# Mutating an antibody against a DUF3788 family protein

A helical glutamine stood out on the target, a DUF3788 family protein from Eubacteriales: the starting antibody Fv met it with a run of consecutive CDR-H3 residues. All structures and binding effects described here were predicted by computation, and none was measured in an experiment.

Target: MSTDACQNVESAEENEVLRAWKLHMEQVKNQPENLNAELLWQVLCELQKIPFYTVKGIQFTYSIRGYEMFVDRKEKSITQATVLLSAQRVLEKQNQGIAITGPKKIGTFGASYLYPIFRQIGLISVE

Starting Fv: VH: QVQLVQSGAEVKKPGASVKVSCKASGYTFTDYDYNWVRQAPGQGLEWMGDINPKSGNTQYDKKFQGRVTMTRDTSISTAYMELSRLRSDDTAVYYCARDQGNLILGYDFDVWGQGTTVTVSS VL: DIQMTQSPSFLSASVGDRVTITCRASQGVRFNLAWYQQKPEKAPKRLIYAADSLDSGVPSRFSGSGSGTEFTLTISSLQPEDFATYYCQQSFSYPFTFGQGTKLEIK

The predicted pose of the binder on its target:
Amino acid sequence: MSTDACQNVESAEENEVLRAWKLHMEQVKNQPENLNAELLWQVLCELQKIPFYTVKGIQFTYSIRGYEMFVDRKEKSITQATVLLSAQRVLEKQNQGIAITGPKKIGTFGASYLYPIFRQIGLISVE
Amino acid sequence: QVQLVQSGAEVKKPGASVKVSCKASGYTFTDYDYNWVRQAPGQGLEWMGDINPKSGNTQYDKKFQGRVTMTRDTSISTAYMELSRLRSDDTAVYYCARDQGNLILGYDFDVWGQGTTVTVSS
Amino acid sequence: DIQMTQSPSFLSASVGDRVTITCRASQGVRFNLAWYQQKPEKAPKRLIYAADSLDSGVPSRFSGSGSGTEFTLTISSLQPEDFATYYCQQSFSYPFTFGQGTKLEIK
């Protein structure tokens, strides 16, 4: 059994992980190669069991066990490697001026669920 | 230029309904959520609800539940708010405002319409 | 519902003064707090989002700080065009709620 890589921060008080992420997104938008993968994973851990919605408006949540993301509407997990690859692709395409208008622009396993998550954490921007 | 342009002022009698429009221009309408906020004369701001234009999903403040309907027409980039069974205390300026639909990063309402005055009088 | 309470409700100050307006939430809202400026007969204008992020085009004399339940808006050197009413607003949980407003008058 893998060790749980998630670090718990509870309550409605300031969440240092999410604040650090906000600053990081401001810094990395022009430097996508500097994406902090460990921080991204910590952010995703903080948002477990929080409702997200697909483009069609269908609610879902996810949990993280070890280095895998389990979406409640999906049988197979999304590996950390796939999540990180997806995030890097999004930042690179946007830095090249390519708008990420939907899951197809990500093109990885689980993109239908990663797209709304990445919108909510600012990886996919609207300009 | 990015802007939200609302329909003109309305005068209504108690018991009637009003439907206010909010037309977006200068950006992709469906990239944002649309909020409705009202302000009675001399009073503060009161959030009424929002709509996600892609899904059509809405959230309403319970104060307006059952009287408010928020809709949109994506083909003309327009959001709507309809308030029924109007009372004199519904007299207010009604604003639409967009947000990125991002509750995690807290962007909130970056662009507002000019406001629509609705007067409810007997 | 999360109640947002601003203080003071009215503030009179001179050009050049440092002005601080506070906003208290009845429960924690993390950093999901925006500040708006509203001039008479105009729509509100966002100044600050996410507690401390300055909106594009807003003068640097404006700043925000705080997290959880306590937030401040600061104007470091008050200018004549800063005469307005200021609102805080939380977006941590539905329904979104505004503070009651702070009317800033220039002496």

Each trial compared a mutation with the template, the best design up to that point. Numbering is sequential along each chain and follows no antibody scheme.

## 1. Heavy-chain Ser55Arg

Ser55Arg replaced a CDR-H2 serine that only grazed target Val55, Lys56 and Gly57. The mutant ranked far worse, and the starting Fv remained the template. Arginine lay against target Tyr53, but the hydrogen bond from heavy-chain Asn57 to the backbone of target Gly57 disappeared. The long side chain may have pushed the loops apart, at a cost that gains elsewhere did not repay.

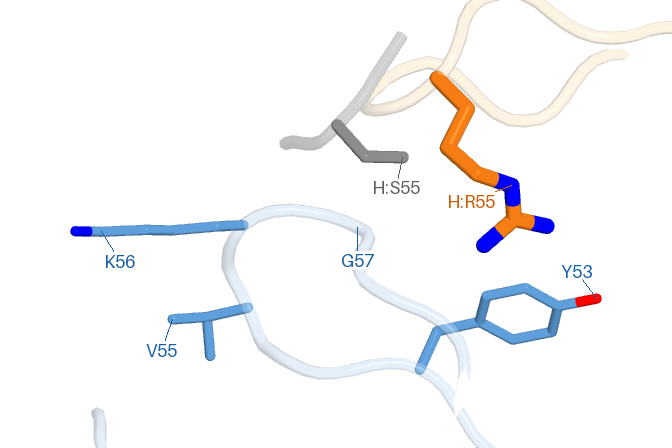
Heavy-chain Ser55Arg, with the old side chain in gray, the new one in orange, and target Tyr53, Val55, Lys56 and Gly57 in blue. Each close-up shows one of several predicted models, with close polar atoms joined by dashes; the text goes by what most predictions agree on, which may be fewer bonds.

## 2. Heavy-chain Leu103Lys

Leu103Lys changed a CDR-H3 residue whose backbone hydrogen-bonded to target Gln120. The mutant was predicted to bind better and became the template. Lysine kept that bond and added no new contact, so the contacts left the gain unexplained.

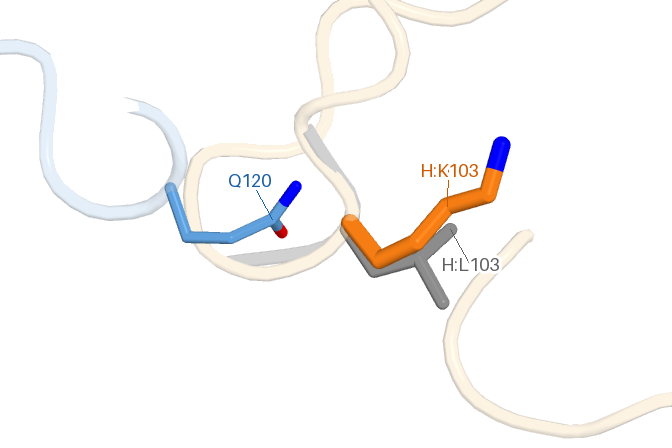
Heavy-chain Leu103Lys beside target Gln120.

## 3. Light-chain Ser53Leu

Ser53Leu removed a CDR-L2 hydroxyl that hydrogen-bonded to target Lys22. The modelled interaction got stronger, and the mutation was carried forward.

Leucine rested against target Glu26, which also gained a hydrogen bond from heavy-chain Tyr107. Heavy-chain Ile104 formed a backbone-to-backbone hydrogen bond with target Gln120 and touched target Ile121, while heavy-chain Asn102 let go of target Arg119 and Gln120. The benefit probably came partly from this resettling of CDR-H3.

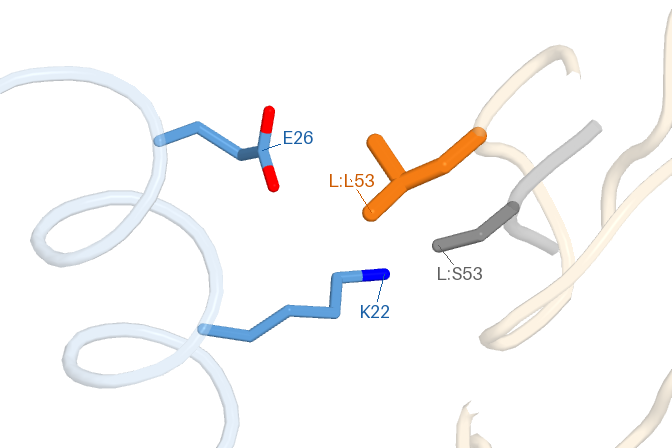
Light-chain Ser53Leu with target Lys22 and Glu26.

## 4. Heavy-chain Ser55Leu

Ser55Leu put a branched hydrophobic side chain where serine brushed target Val55, Lys56 and Gly57. It came out far behind in the prediction and was dropped. No reliable bound arrangement emerged, so crowding by the larger residue was only a guess.

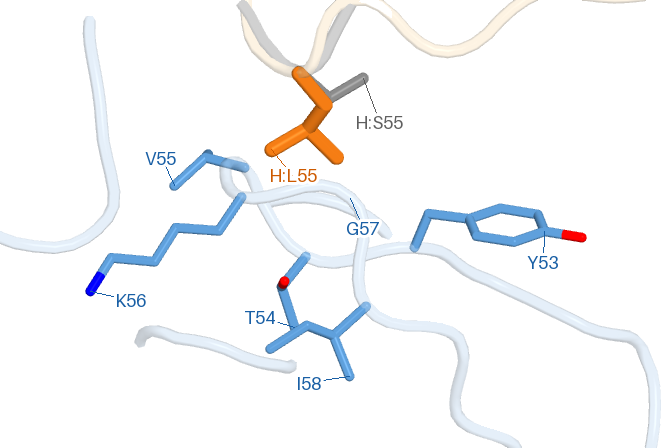
Heavy-chain Ser55Leu laid onto the template's pose, with target Tyr53 through Ile58.

## 5. Heavy-chain Ser55Tyr

Ser55Tyr exchanged the same serine, at the edge of target Val55 through Gly57, for an aromatic residue. The change was computed to be strongly unfavorable, and the template stood. The complex was too uncertain to interpret, but since tyrosine also has a hydroxyl, serine's advantage probably lay in its size.

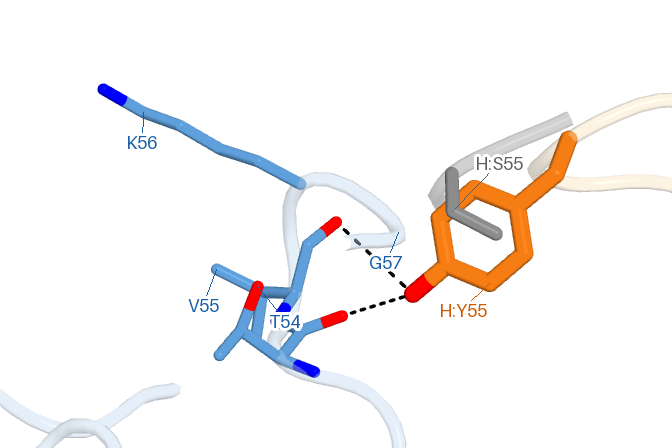
Heavy-chain Ser55Tyr near target Thr54 through Gly57.

## 6. Light-chain Phe31Trp

Phe31Trp enlarged a CDR-L1 ring that lay across target Leu18, Arg19 and Lys22. The mutant was predicted to bind far worse and was set aside. Tryptophan touched the same residues, but heavy-chain Lys54, Asn57 and Tyr107 lost their hydrogen bonds to target Thr101, Gly57 and Glu26, respectively. In this template, fitting the larger ring may have shifted the heavy chain.

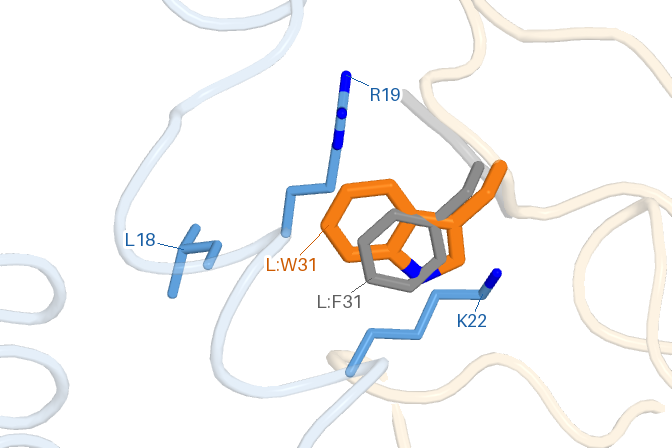
Light-chain Phe31Trp against target Leu18, Arg19 and Lys22.

## 7. Heavy-chain Asp31Gln

Asp31Gln altered a CDR-H1 residue that touched target Val126 and hydrogen-bonded through its backbone to target Arg119. The mutant ranked better and took over as the template. Glutamine kept the backbone bond and leaned on target Thr101 instead of Val126, while heavy-chain Ser55 settled against target Lys56. A longer, neutral side chain plausibly suited the target's Thr101 loop better.

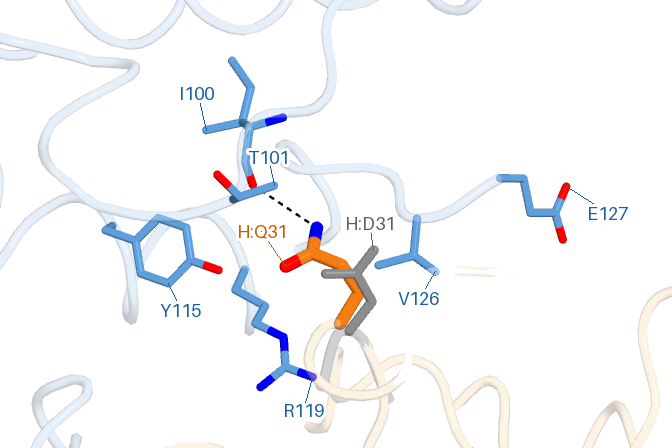
Heavy-chain Asp31Gln among target Thr101, Tyr115, Arg119 and Val126.

## 8. Heavy-chain Lys103Tyr

Lys103Tyr replaced a lysine that by now lay against target Gln120 as well as bonding to it through the backbone. The modelled interaction got weaker, so lysine stayed. Tyrosine kept both contacts and added a hydrogen bond to the backbone of target Pro51. Other hydrogen bonds appeared too, but the losses perhaps outweighed them, notably the salt bridge from heavy-chain Asp33 to target Arg119.

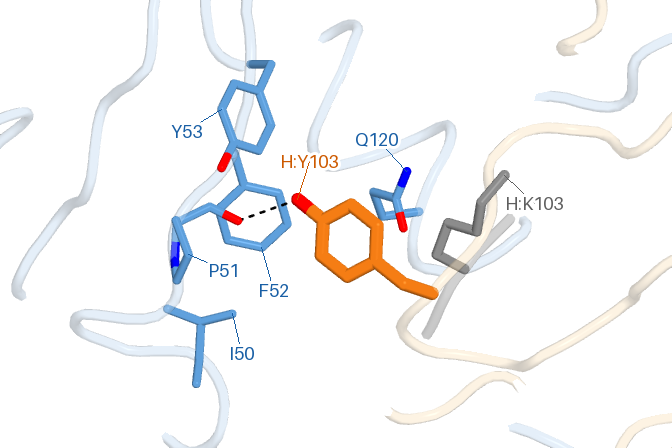
Heavy-chain Lys103Tyr with target Ile50 through Tyr53 and Gln120.

## 9. Heavy-chain Ser55Leu

Ser55Leu was made in the updated template, where serine rested on target Lys56. The mutant ranked far worse and was discarded. Leucine contacted target Val55 and Lys56, but heavy-chain Asn57 lost its bond to target Gly57, as it had with arginine. Every replacement tried here was larger than serine, suggesting that bulk disturbed the fit of CDR-H2.

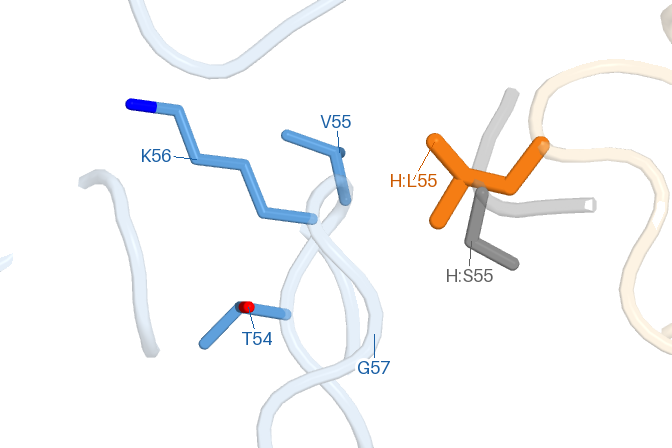
Heavy-chain Ser55Leu beside target Thr54 through Gly57.

## 10. Light-chain Arg30Tyr

Arg30Tyr swapped out a CDR-L1 arginine that leaned on target Leu18. Predicted binding was far worse, and the template was unchanged. The mutant could not be placed reliably on the target, leaving no contacts to explain the drop.

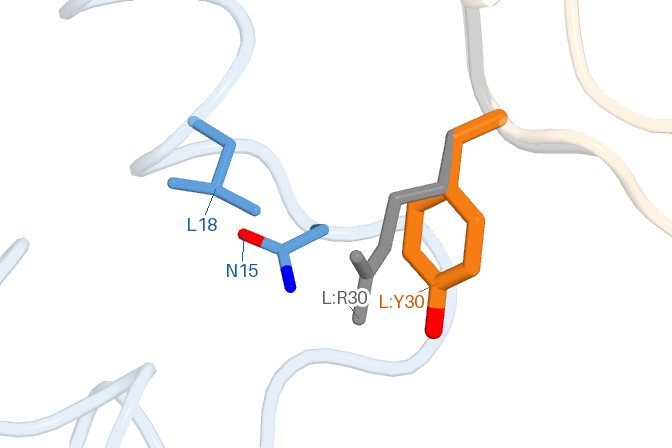
Light-chain Arg30Tyr laid onto the template's pose, with target Asn15 and Leu18.

## 11. Light-chain Arg30Gln

Arg30Gln put a flexible, neutral residue in place of that arginine against target Leu18. It came out far behind in the prediction, and arginine was retained. The binding geometry was again uncertain. Tyrosine and glutamine both removed a positive charge, so attraction to nearby acidic residues, such as target Glu14, may have mattered, although arginine made no salt bridge.

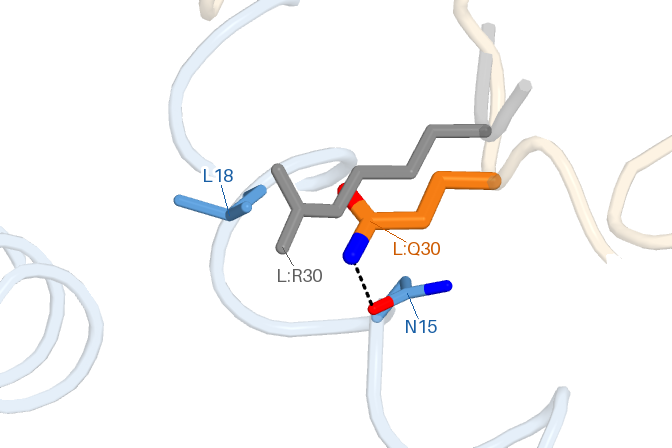
Light-chain Arg30Gln near target Asn15 and Leu18.

## 12. Light-chain Asp52Pro

Asp52Pro replaced a CDR-L2 aspartate that formed a salt bridge with target Lys22. The mutation was computed to be highly unfavorable and was not kept. No trustworthy complex resulted. Proline lacks the charge and restricts the backbone, and either could have been responsible.

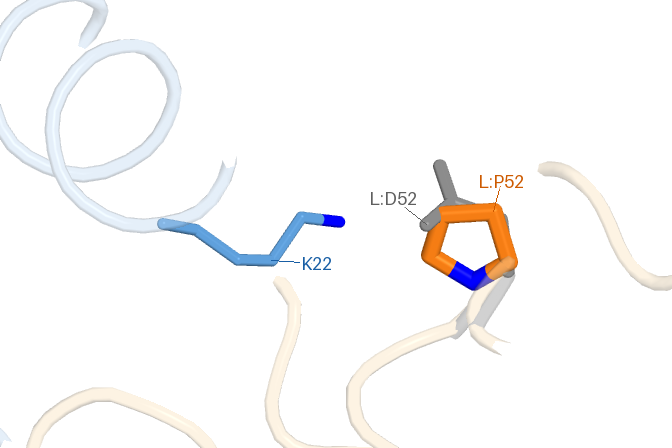
Light-chain Asp52Pro laid onto the template's pose, with target Lys22.

## 13. Light-chain Leu53Asp

Leu53Asp introduced a negative charge where leucine touched both target Lys22 and Glu26. The mutant ranked worse, leaving the template in place. Aspartate formed a salt bridge with target Lys22 but sat close to the negative Glu26, and heavy-chain Asp33 lost its bridge to target Arg119. Repulsion and that loss likely outweighed the new attraction.

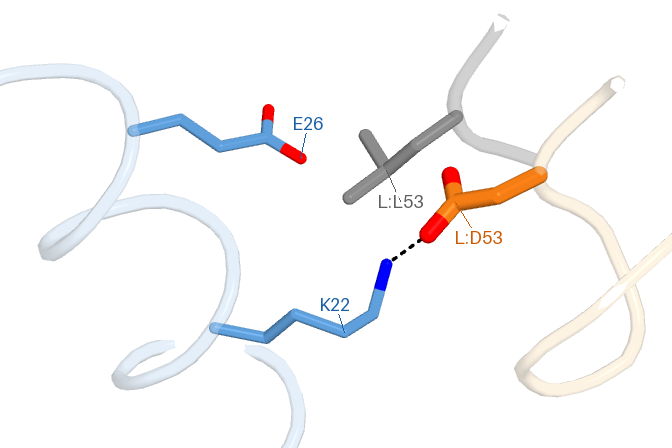
Light-chain Leu53Asp with target Lys22 and Glu26.

## 14. Heavy-chain Gln100His

Gln100His placed a ring at a CDR-H3 position that contacted target Val126. The modelled interaction got much weaker, and glutamine stayed. Histidine still touched target Val126 and added hydrogen bonds with target Arg119 and Ile124. However, heavy-chain Gln31, Asp33 and Ile104 parted from target Thr101, Arg119 and Leu18, respectively. The local gains seemed to come at the expense of the wider interface.

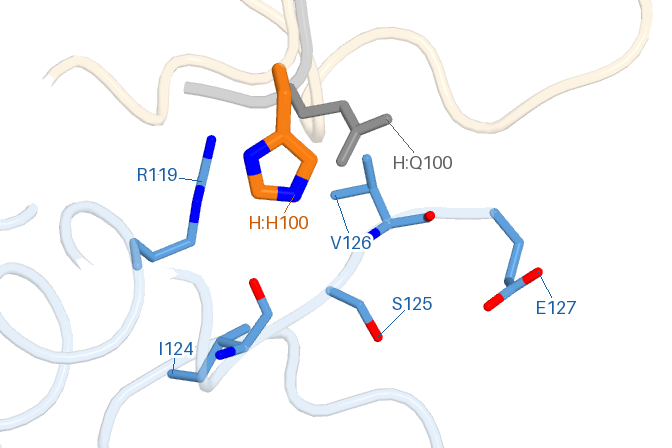
Heavy-chain Gln100His with target Arg119 and Ile124 through Glu127.

## 15. Light-chain Phe31Trp

Phe31Trp was made in the template carrying heavy-chain Gln31, with phenylalanine still covering target Leu18, Arg19 and Lys22. The mutant ranked about level, and the template was kept. Tryptophan preserved those contacts, though heavy-chain Ile104 and light-chain Arg30 slipped off target Leu18. The contrast with trial 6 suggested that the larger ring's cost depended on the rest of the antibody, and it helped in neither setting.

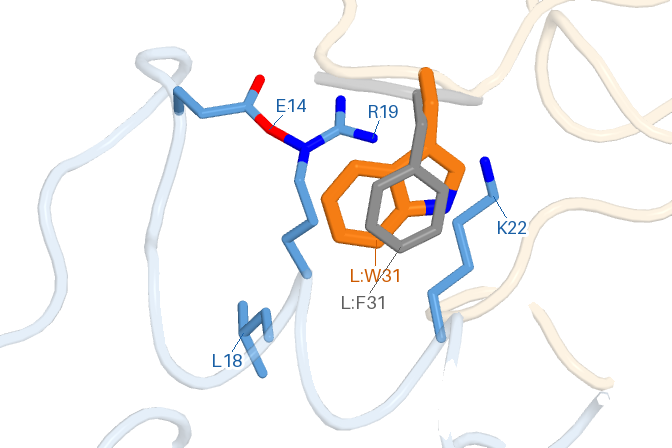
Light-chain Phe31Trp with target Glu14, Leu18, Arg19 and Lys22.

## 16. Light-chain Leu53Lys

Leu53Lys introduced a positive charge where leucine spanned target Lys22 and Glu26. The mutant was predicted to bind far worse and was rejected. Its position on the target remained unresolved. One reading of this position was that either charge met a repelling neighbor, whereas leucine avoided that conflict and offered more contact surface than serine.

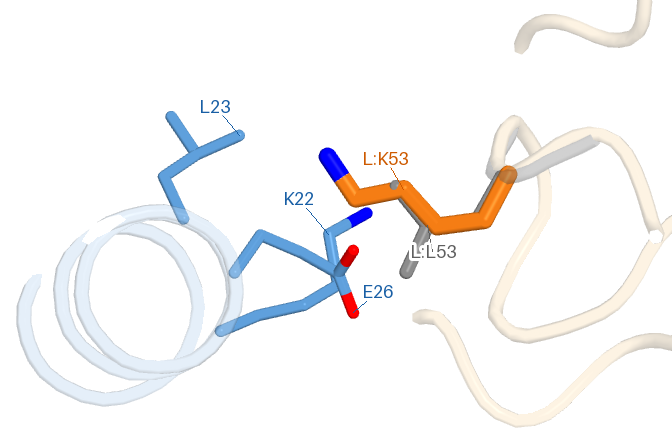
Light-chain Leu53Lys laid onto the template's pose, with target Lys22, Leu23 and Glu26.

## The resulting design

The best design combined heavy-chain Asp31Gln + Leu103Lys with light-chain Ser53Leu. It ranked far better than the starting Fv, and its interface was predicted with confidence.

Final Fv: VH: QVQLVQSGAEVKKPGASVKVSCKASGYTFTQYDYNWVRQAPGQGLEWMGDINPKSGNTQYDKKFQGRVTMTRDTSISTAYMELSRLRSDDTAVYYCARDQGNKILGYDFDVWGQGTTVTVSS VL: DIQMTQSPSFLSASVGDRVTITCRASQGVRFNLAWYQQKPEKAPKRLIYAADLLDSGVPSRFSGSGSGTEFTLTISSLQPEDFATYYCQQSFSYPFTFGQGTKLEIK

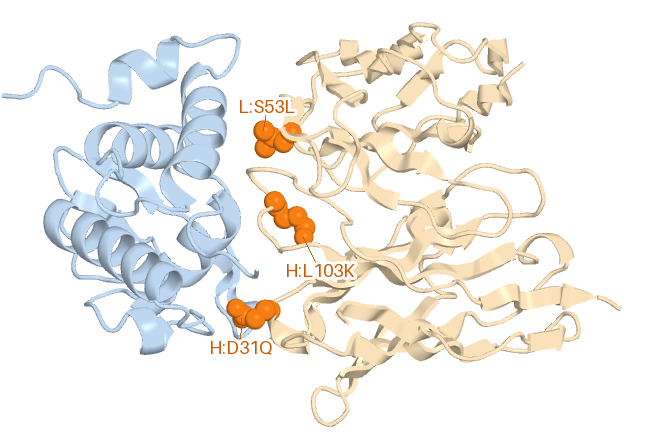
The final complex, with the target in pale blue, the antibody in pale orange and the mutated side chains as orange spheres.

## What this target wanted from a binder

Around target Gln120, the predictions favored backbone hydrogen bonds from CDR-H3, with hydrophobic heavy-chain Ile104 and Leu105 covering target Ile121. Lysine was preferred to leucine or tyrosine at heavy-chain 103. Nearby, they favored glutamines at heavy-chain 31 and 100, against target Thr101 and Val126, and an intact salt bridge from heavy-chain Asp33 to target Arg119.

Along the target helix from Leu18 to Glu26, the favored light-chain pattern was arginine at 30, phenylalanine at 31, aspartate at 52 to pair with target Lys22, and uncharged, hydrophobic leucine at 53.

The predictions argued against either charge at light-chain 53 and against bulk at heavy-chain 55, where serine appeared to leave room for heavy-chain Asn57 to bond with the target backbone. They also disfavored new local hydrogen bonds that came with the loss of the salt bridge to target Arg119.